Mutating a minibinder against a DUF937 domain-containing protein from Acidisoma

Target, a DUF937 domain-containing protein: MSGLFGQILQSLGMGEAEQNAAPVVHGALSDVLNLNSPDGINNLANSFAASGLGQHVQSWIGSGGNIPITAEQVQGVLSNDQVQALIQRTGLPIAALMPLVSKLLPHAVDQATPGGATPNTDSQNV

Starting minibinder: HLSKEEKEEIKERLYKASLEFIYEFAKARERFAKKGKLNKRTDEMFERIKNRKRKILERMMELLN

Predicted structure:
């Protein structure tokens, strides 16, 4: 909904132009990365883990705070085919796309996993 | 001759223009779909418009480097 999503975007420091474009980019992320499927979430988690960023994606799945990533980190994790698909889906030059993706991807994963695919909020073993 | 600061200001304007274009493009395409006018041919037209605009913006950004 616009209220909560808008509040998240404002907390990310996004101005009006970014807020207007965010639904398009968020939709492209969900489609290209298949975030509404466990397979897509697992594939993304594996890609981040392979790049040494596994804790980032796990924080987005969990109910705690999201660990931020940079545009460079995201570009290093995504395949060339995924980046090209995002460019084609959004119509953004890569220089405009990747900063937005780095800000929106953590939220897109978090929203796609509202119950959490991970039980890492339990501390019963500690 | 443009200063480094003037180039960065123009790049910021191009960034915002890119975002505003995709917003307006998505709205226009949605209106077309709601009127039942979106088919294979018109969808290809929308894709060509989107790609042309993106390439123009990319070239303008490259000229500022």
């Amino acid at each position: 909904m616009s209220g909560l999503f808008g509040q998240i975007l404002q907390s990310l420091g996004m101005g009006e132009a970014e807020q207007n474009a965010a639904p398009v980019v968020h939709g492209a992320l969900s489609d290209v990365l298949n975030l509404n499927s466990p397979d897509g979430i697992n594939n993304l988690a594996n890609s981040f883990a392979a790049s040494g960023l596994g804790q980032h994606v796990q924080s987005w799945i969990g109910s705690g705070g999201n660990i931020p990533i940079t545009a460079e980190q995201v570009q290093g994790v995504l395949s060339n085919d995924q980046v090209q698909a995002l460019i084609q889906r959004t119509g953004l030059p890569i220089a405009a796309l990747m900063p937005l993706v780095s800000k929106l991807l953590p939220h897109a994963v978090d929203q796609a996993t509202p119950g959490g695919a991970t039980p890492n909020t339990d501390s019963q073993n500690v | 001759h443009l200063s480094k600061e003037e180039k960065e200001e123009i790049k910021e304007r191009l960034y915002k223009a890119s975002l505003e274009f995709i917003y307006e493009f998505a709205k226009a395409r949605e209106r077309f779909a709601k009127k039942g006018k979106l088919n294979k041919r018109t969808d290809e037209m929308f894709e060509r418009i989107k790609n042309r605009k993106r390439k123009i913006l990319e070239r303008m950004m490259e000229l500022l480097n």

All structures and binding effects here were computed from predicted models of the interface, and none was measured.

1. E20N+E47H was predicted to leave binding about the same. Binder position 20, in helix 1, went from no steady contact to brushing target A17, while position 47, in helix 2, lost its faint touch on target Q88. Neither offered the target much before or after, and the starting design remained the running best.

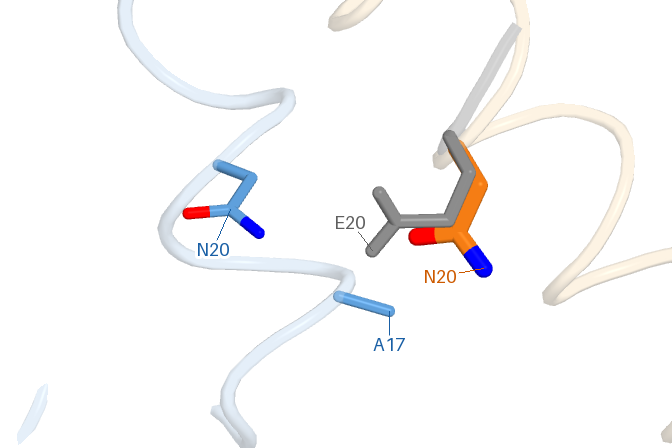
E20N beside target A17 and N20, with the old side chain in gray, the new one in orange and target residues in blue. In every panel, a dashed line is a polar contact in that particular model; the discussion ignores those that don't recur across predictions.

2. L19V+E20K+A26G was predicted to weaken binding greatly. Binder L19 had rested against target A17, E18, A21 and L92, and A26 had grazed target V24, but the variant could not be placed reliably. Valine may be too short for that largely nonpolar patch, and glycine can loosen a helix, though neither effect was isolated.

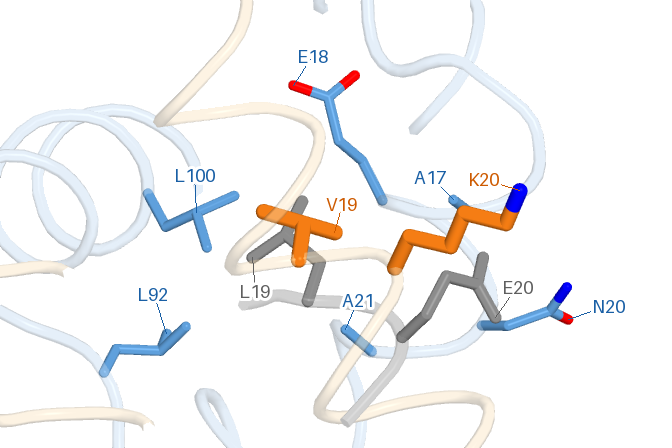
L19V and E20K with target A17, E18, N20, A21, L92 and L100.

3. R54H+E58D also brought a steep predicted loss of binding. In helix 2, R54 had lain along target I87 and the G91, L92 and P93 loop, with E58 against P93. The model found no dependable arrangement for the variant, perhaps because the shorter side chains could not reach the loop.

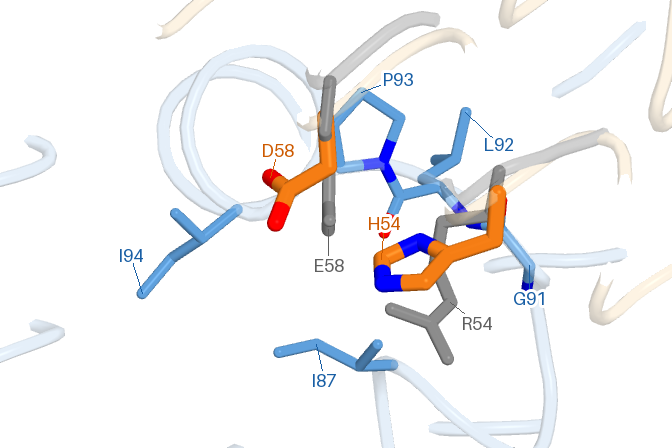
R54H and E58D with target I87, G91, L92, P93 and I94.

4. With L19A+L57M, predicted binding was far weaker. The binder's placement became uncertain, leaving no new contacts to read. Since L57 had only skimmed target P93, the likelier cause was trimming the well-packed L19 to a methyl group.

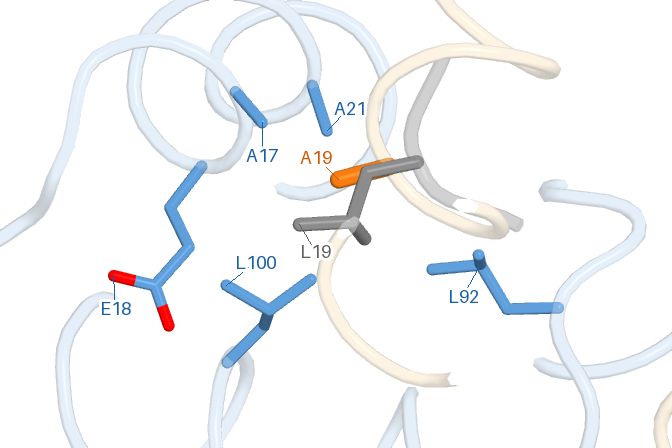
L19A with target A17, E18, A21, L92 and L100.

5. L19M+M61V was predicted to strengthen binding and became the running best. M19 kept target A17, E18 and A21 and exchanged L92 for A96 and L100, while V61 gave up methionine's contact with target P93. Binder Y15 lost its packing and hydrogen bond with target E18 but settled against P93 and A95, and binder E20 met target A17. A long, flexible methionine plausibly fitted this nonpolar patch better, although the mutations were not tried apart.

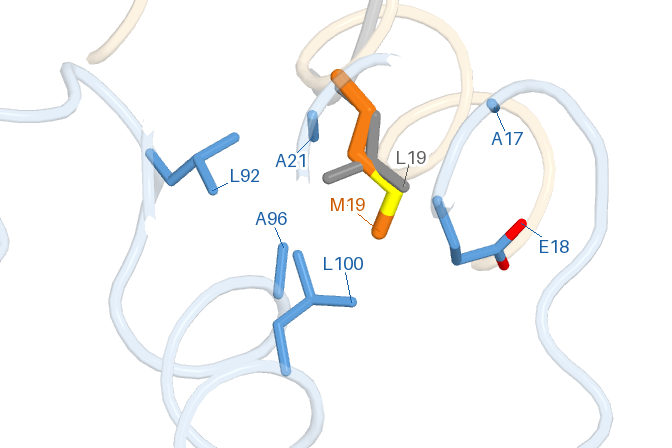
L19M with target A17, E18, A21, L92, A96 and L100.

6. Adding S18E+F25H strengthened predicted binding again, and both mutations were carried forward. Binder S18 had only brushed target L92, P93 and A96, whereas the longer glutamate leaned on L92. Binder I22 also picked up target T90. Position 25 made no steady contact as either residue, so the contacts do not reveal its part.

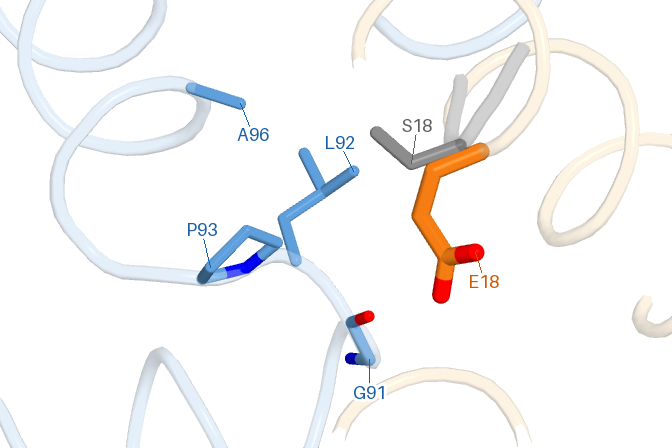
S18E with target G91, L92, P93 and A96.

7. E20L+E47Y was predicted to weaken binding and was dropped. By now binder E20 lay against target A17 and hydrogen-bonded to target N20. Leucine, whose side chain cannot form such a bond, merely grazed N20. Y47 stayed marginal beside target Q88, and binder K50 lost its hydrogen bond to the Q88 backbone while gaining contact with T90. The lost polar contacts may explain the decline.

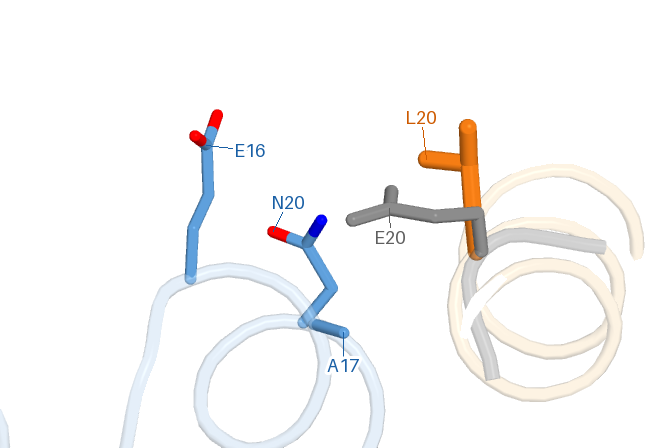
E20L with target E16, A17 and N20.

8. E18S+E20Y+L57V was predicted to strengthen binding, making it the new running best. Binder Y20 hydrogen-bonded to target E16 and spread across E16, A17 and N20, as suits a broad ring tipped with a hydroxyl. Restoring serine at binder position 18 left only light contact with target L92 and P93. V57 sat against P93 as leucine had, and binder M19 regained target A96. The tyrosine looked the likeliest contributor, but it did not arrive alone.

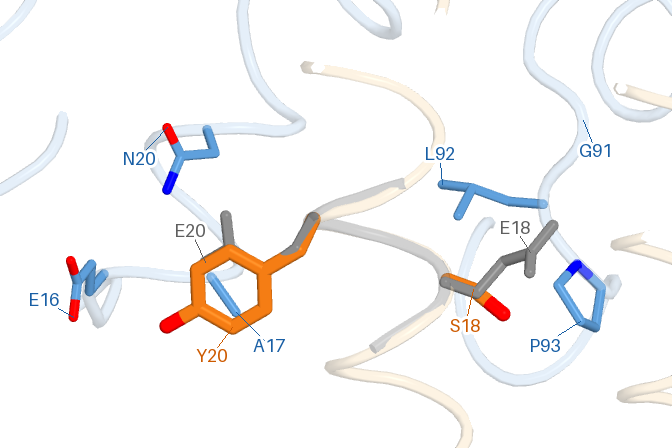
E20Y and E18S with target E16, A17, N20, G91, L92 and P93.

9. For Y20M+E58L, the prediction was weaker binding. Binder M20 held target N20 but lost A17 and E16, hydrogen bond included, and M19 slipped off target A96. L58 still met target P93, which points toward the missing tyrosine as the main cost.

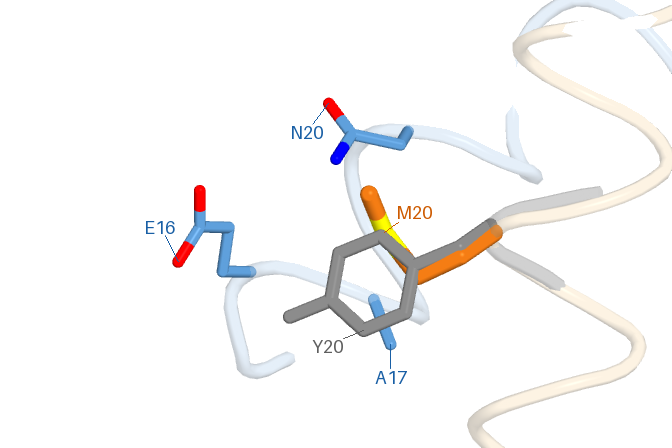
Y20M with target E16, A17 and N20.

10. Y20I+Y23H+K50F was predicted to weaken binding sharply. Binder I20 scarcely reached target N20, and H23 gained a hydrogen bond to that residue's backbone but lost target M1. F50 lay against target R89, T90 and G91 without the lysine's hydrogen bonds to the Q88 and R89 backbone, where an amino group suits the carbonyl oxygens. Binder M19 also lost target A96 and L100, and I22 lost G91. New contacts from binder R54 to target Q88 and from V61 to P93 apparently did not compensate.

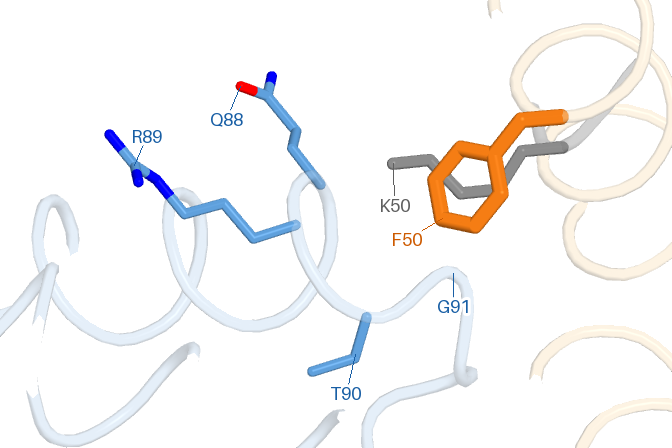
K50F with target Q88, R89, T90 and G91.

11. Predicted binding fell heavily with Y20V+Y23N. The binder's tyrosines, a helical turn apart, had together covered target M1, E16, A17 and N20. The smaller side chains probably could not span that surface, and no trustworthy complex emerged.

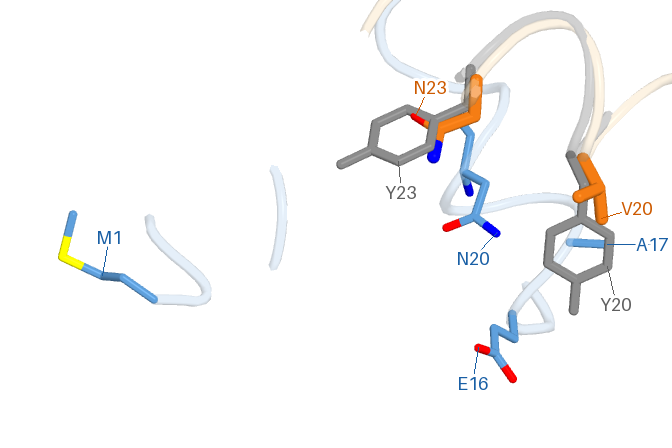
Y20V and Y23N with target M1, E16, A17 and N20.

12. Y15W+Y23L+K50T was predicted to bind far more weakly, and its position on the target was unresolved. It disturbed binder Y15 on target P93, A95 and A96, Y23 on target M1 and N20, and K50 at the Q88 and R89 backbone. Tryptophan may have been too bulky or threonine too short, but the blame could not be divided.

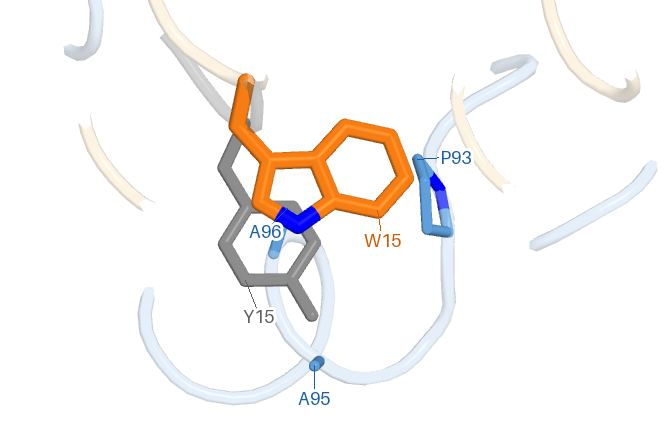
Y15W, laid onto the earlier design's pose, with target P93, A95 and A96.

13. M19I+E58R was likewise predicted to weaken binding greatly, with no reliable docking. Isoleucine is nonpolar but branches next to the backbone, so it may not have matched methionine's reach toward target A96 and L100. E58R also reversed a charge beside target P93 and could have contributed.

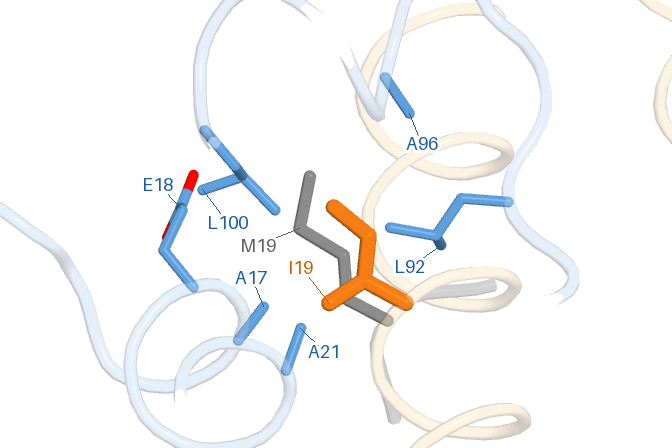
M19I, laid onto the earlier design's pose, with target A17, E18, A21, L92, A96 and L100.

14. Y20Q+R54E caused a large drop in predicted binding. Binder Q20 hydrogen-bonded to target N20 but gave up the tyrosine's packing and its bond to E16. E54 kept target I87, G91 and L92 while losing P93. A new salt bridge between binder K16 and target E18 did not rescue the design, suggesting that polar contacts could not replace the lost coverage.

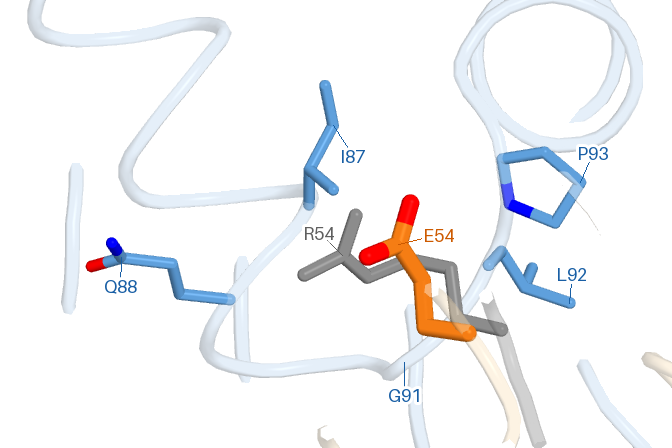
R54E with target I87, Q88, G91, L92 and P93.

15. S18P+Y20H+N51R was predicted to weaken binding severely. Binder S18 had only grazed target L92 and P93, and N51 target Q88, yet the variant had no credible placement. Proline may have disrupted helix 1, while histidine may have lacked tyrosine's reach to target E16.

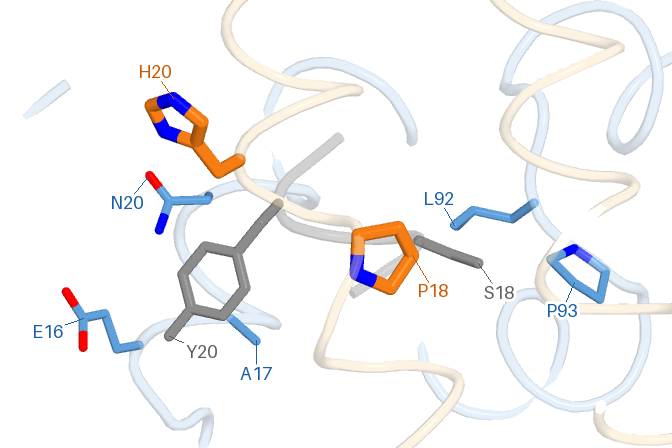
Y20H and S18P, laid onto the earlier design's pose, with target E16, A17, N20, L92 and P93.

16. M19Q+I22L gave much weaker predicted binding, and the model could not settle on a complex. Glutamine put a polar amide where binder M19 had met target A21, A96 and L100. Leucine reshaped position 22, where isoleucine had nestled among target A21, V24, T90, G91 and L92. Either change could have spoiled this central packing.

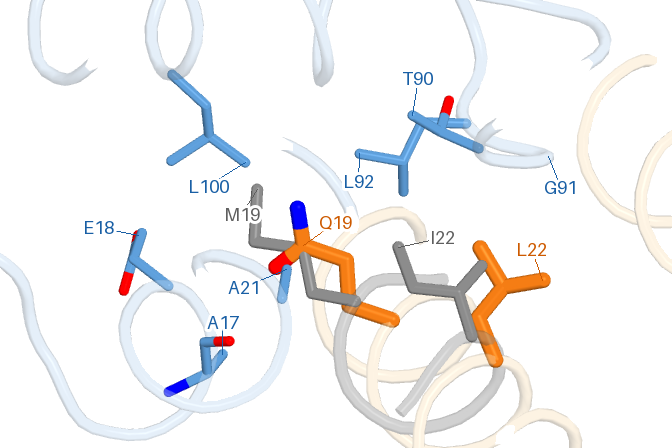
M19Q and I22L, laid onto the earlier design's pose, with target A17, E18, A21, T90, G91, L92 and L100.

Design 8 was the best overall. It carried L19M+E20Y+F25H+L57V+M61V relative to the start, had a confidently modelled interface, and was predicted to bind far more strongly than the starting design.

Final minibinder: HLSKEEKEEIKERLYKASMYFIYEHAKARERFAKKGKLNKRTDEMFERIKNRKRKIVERMVELLN

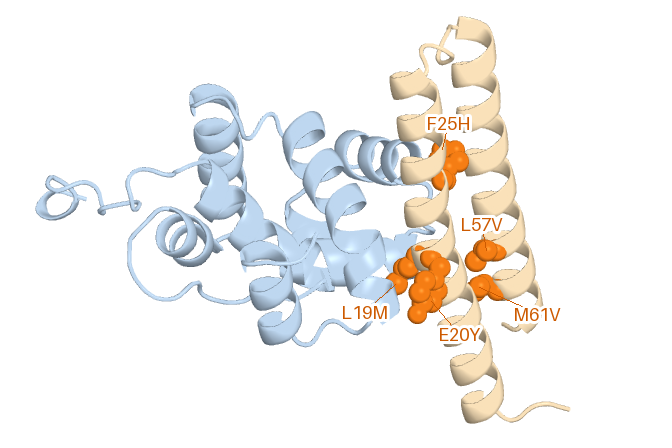
The whole final complex, with the target in pale blue, the binder in pale orange and side chains that differ from the start as orange spheres.

For this target, the predictions favor a nonpolar center on binder helix 1: a long, flexible methionine at 19 reaching target A21, A96 and L100, and isoleucine at 22 between target V24 and the G91 loop. Around it they favor tyrosines, with binder Y15 on target P93, A95 and A96, Y23 on target M1 and N20, and Y20 both packing and hydrogen-bonding at target E16. On helix 2, they favor a long hydrogen-bond donor at 50 for the target's Q88 and R89 backbone and a long arginine at 54 along I87 and the loop, with binder V57 and E58 beside target P93.

The predictions argue against small, beta-branched or polar residues at binder position 19, replacing the tyrosines, shortening the side chains at 50 or 54, and putting glycine or proline into helix 1. Because every design combined mutations, these preferences remain inferences about each position.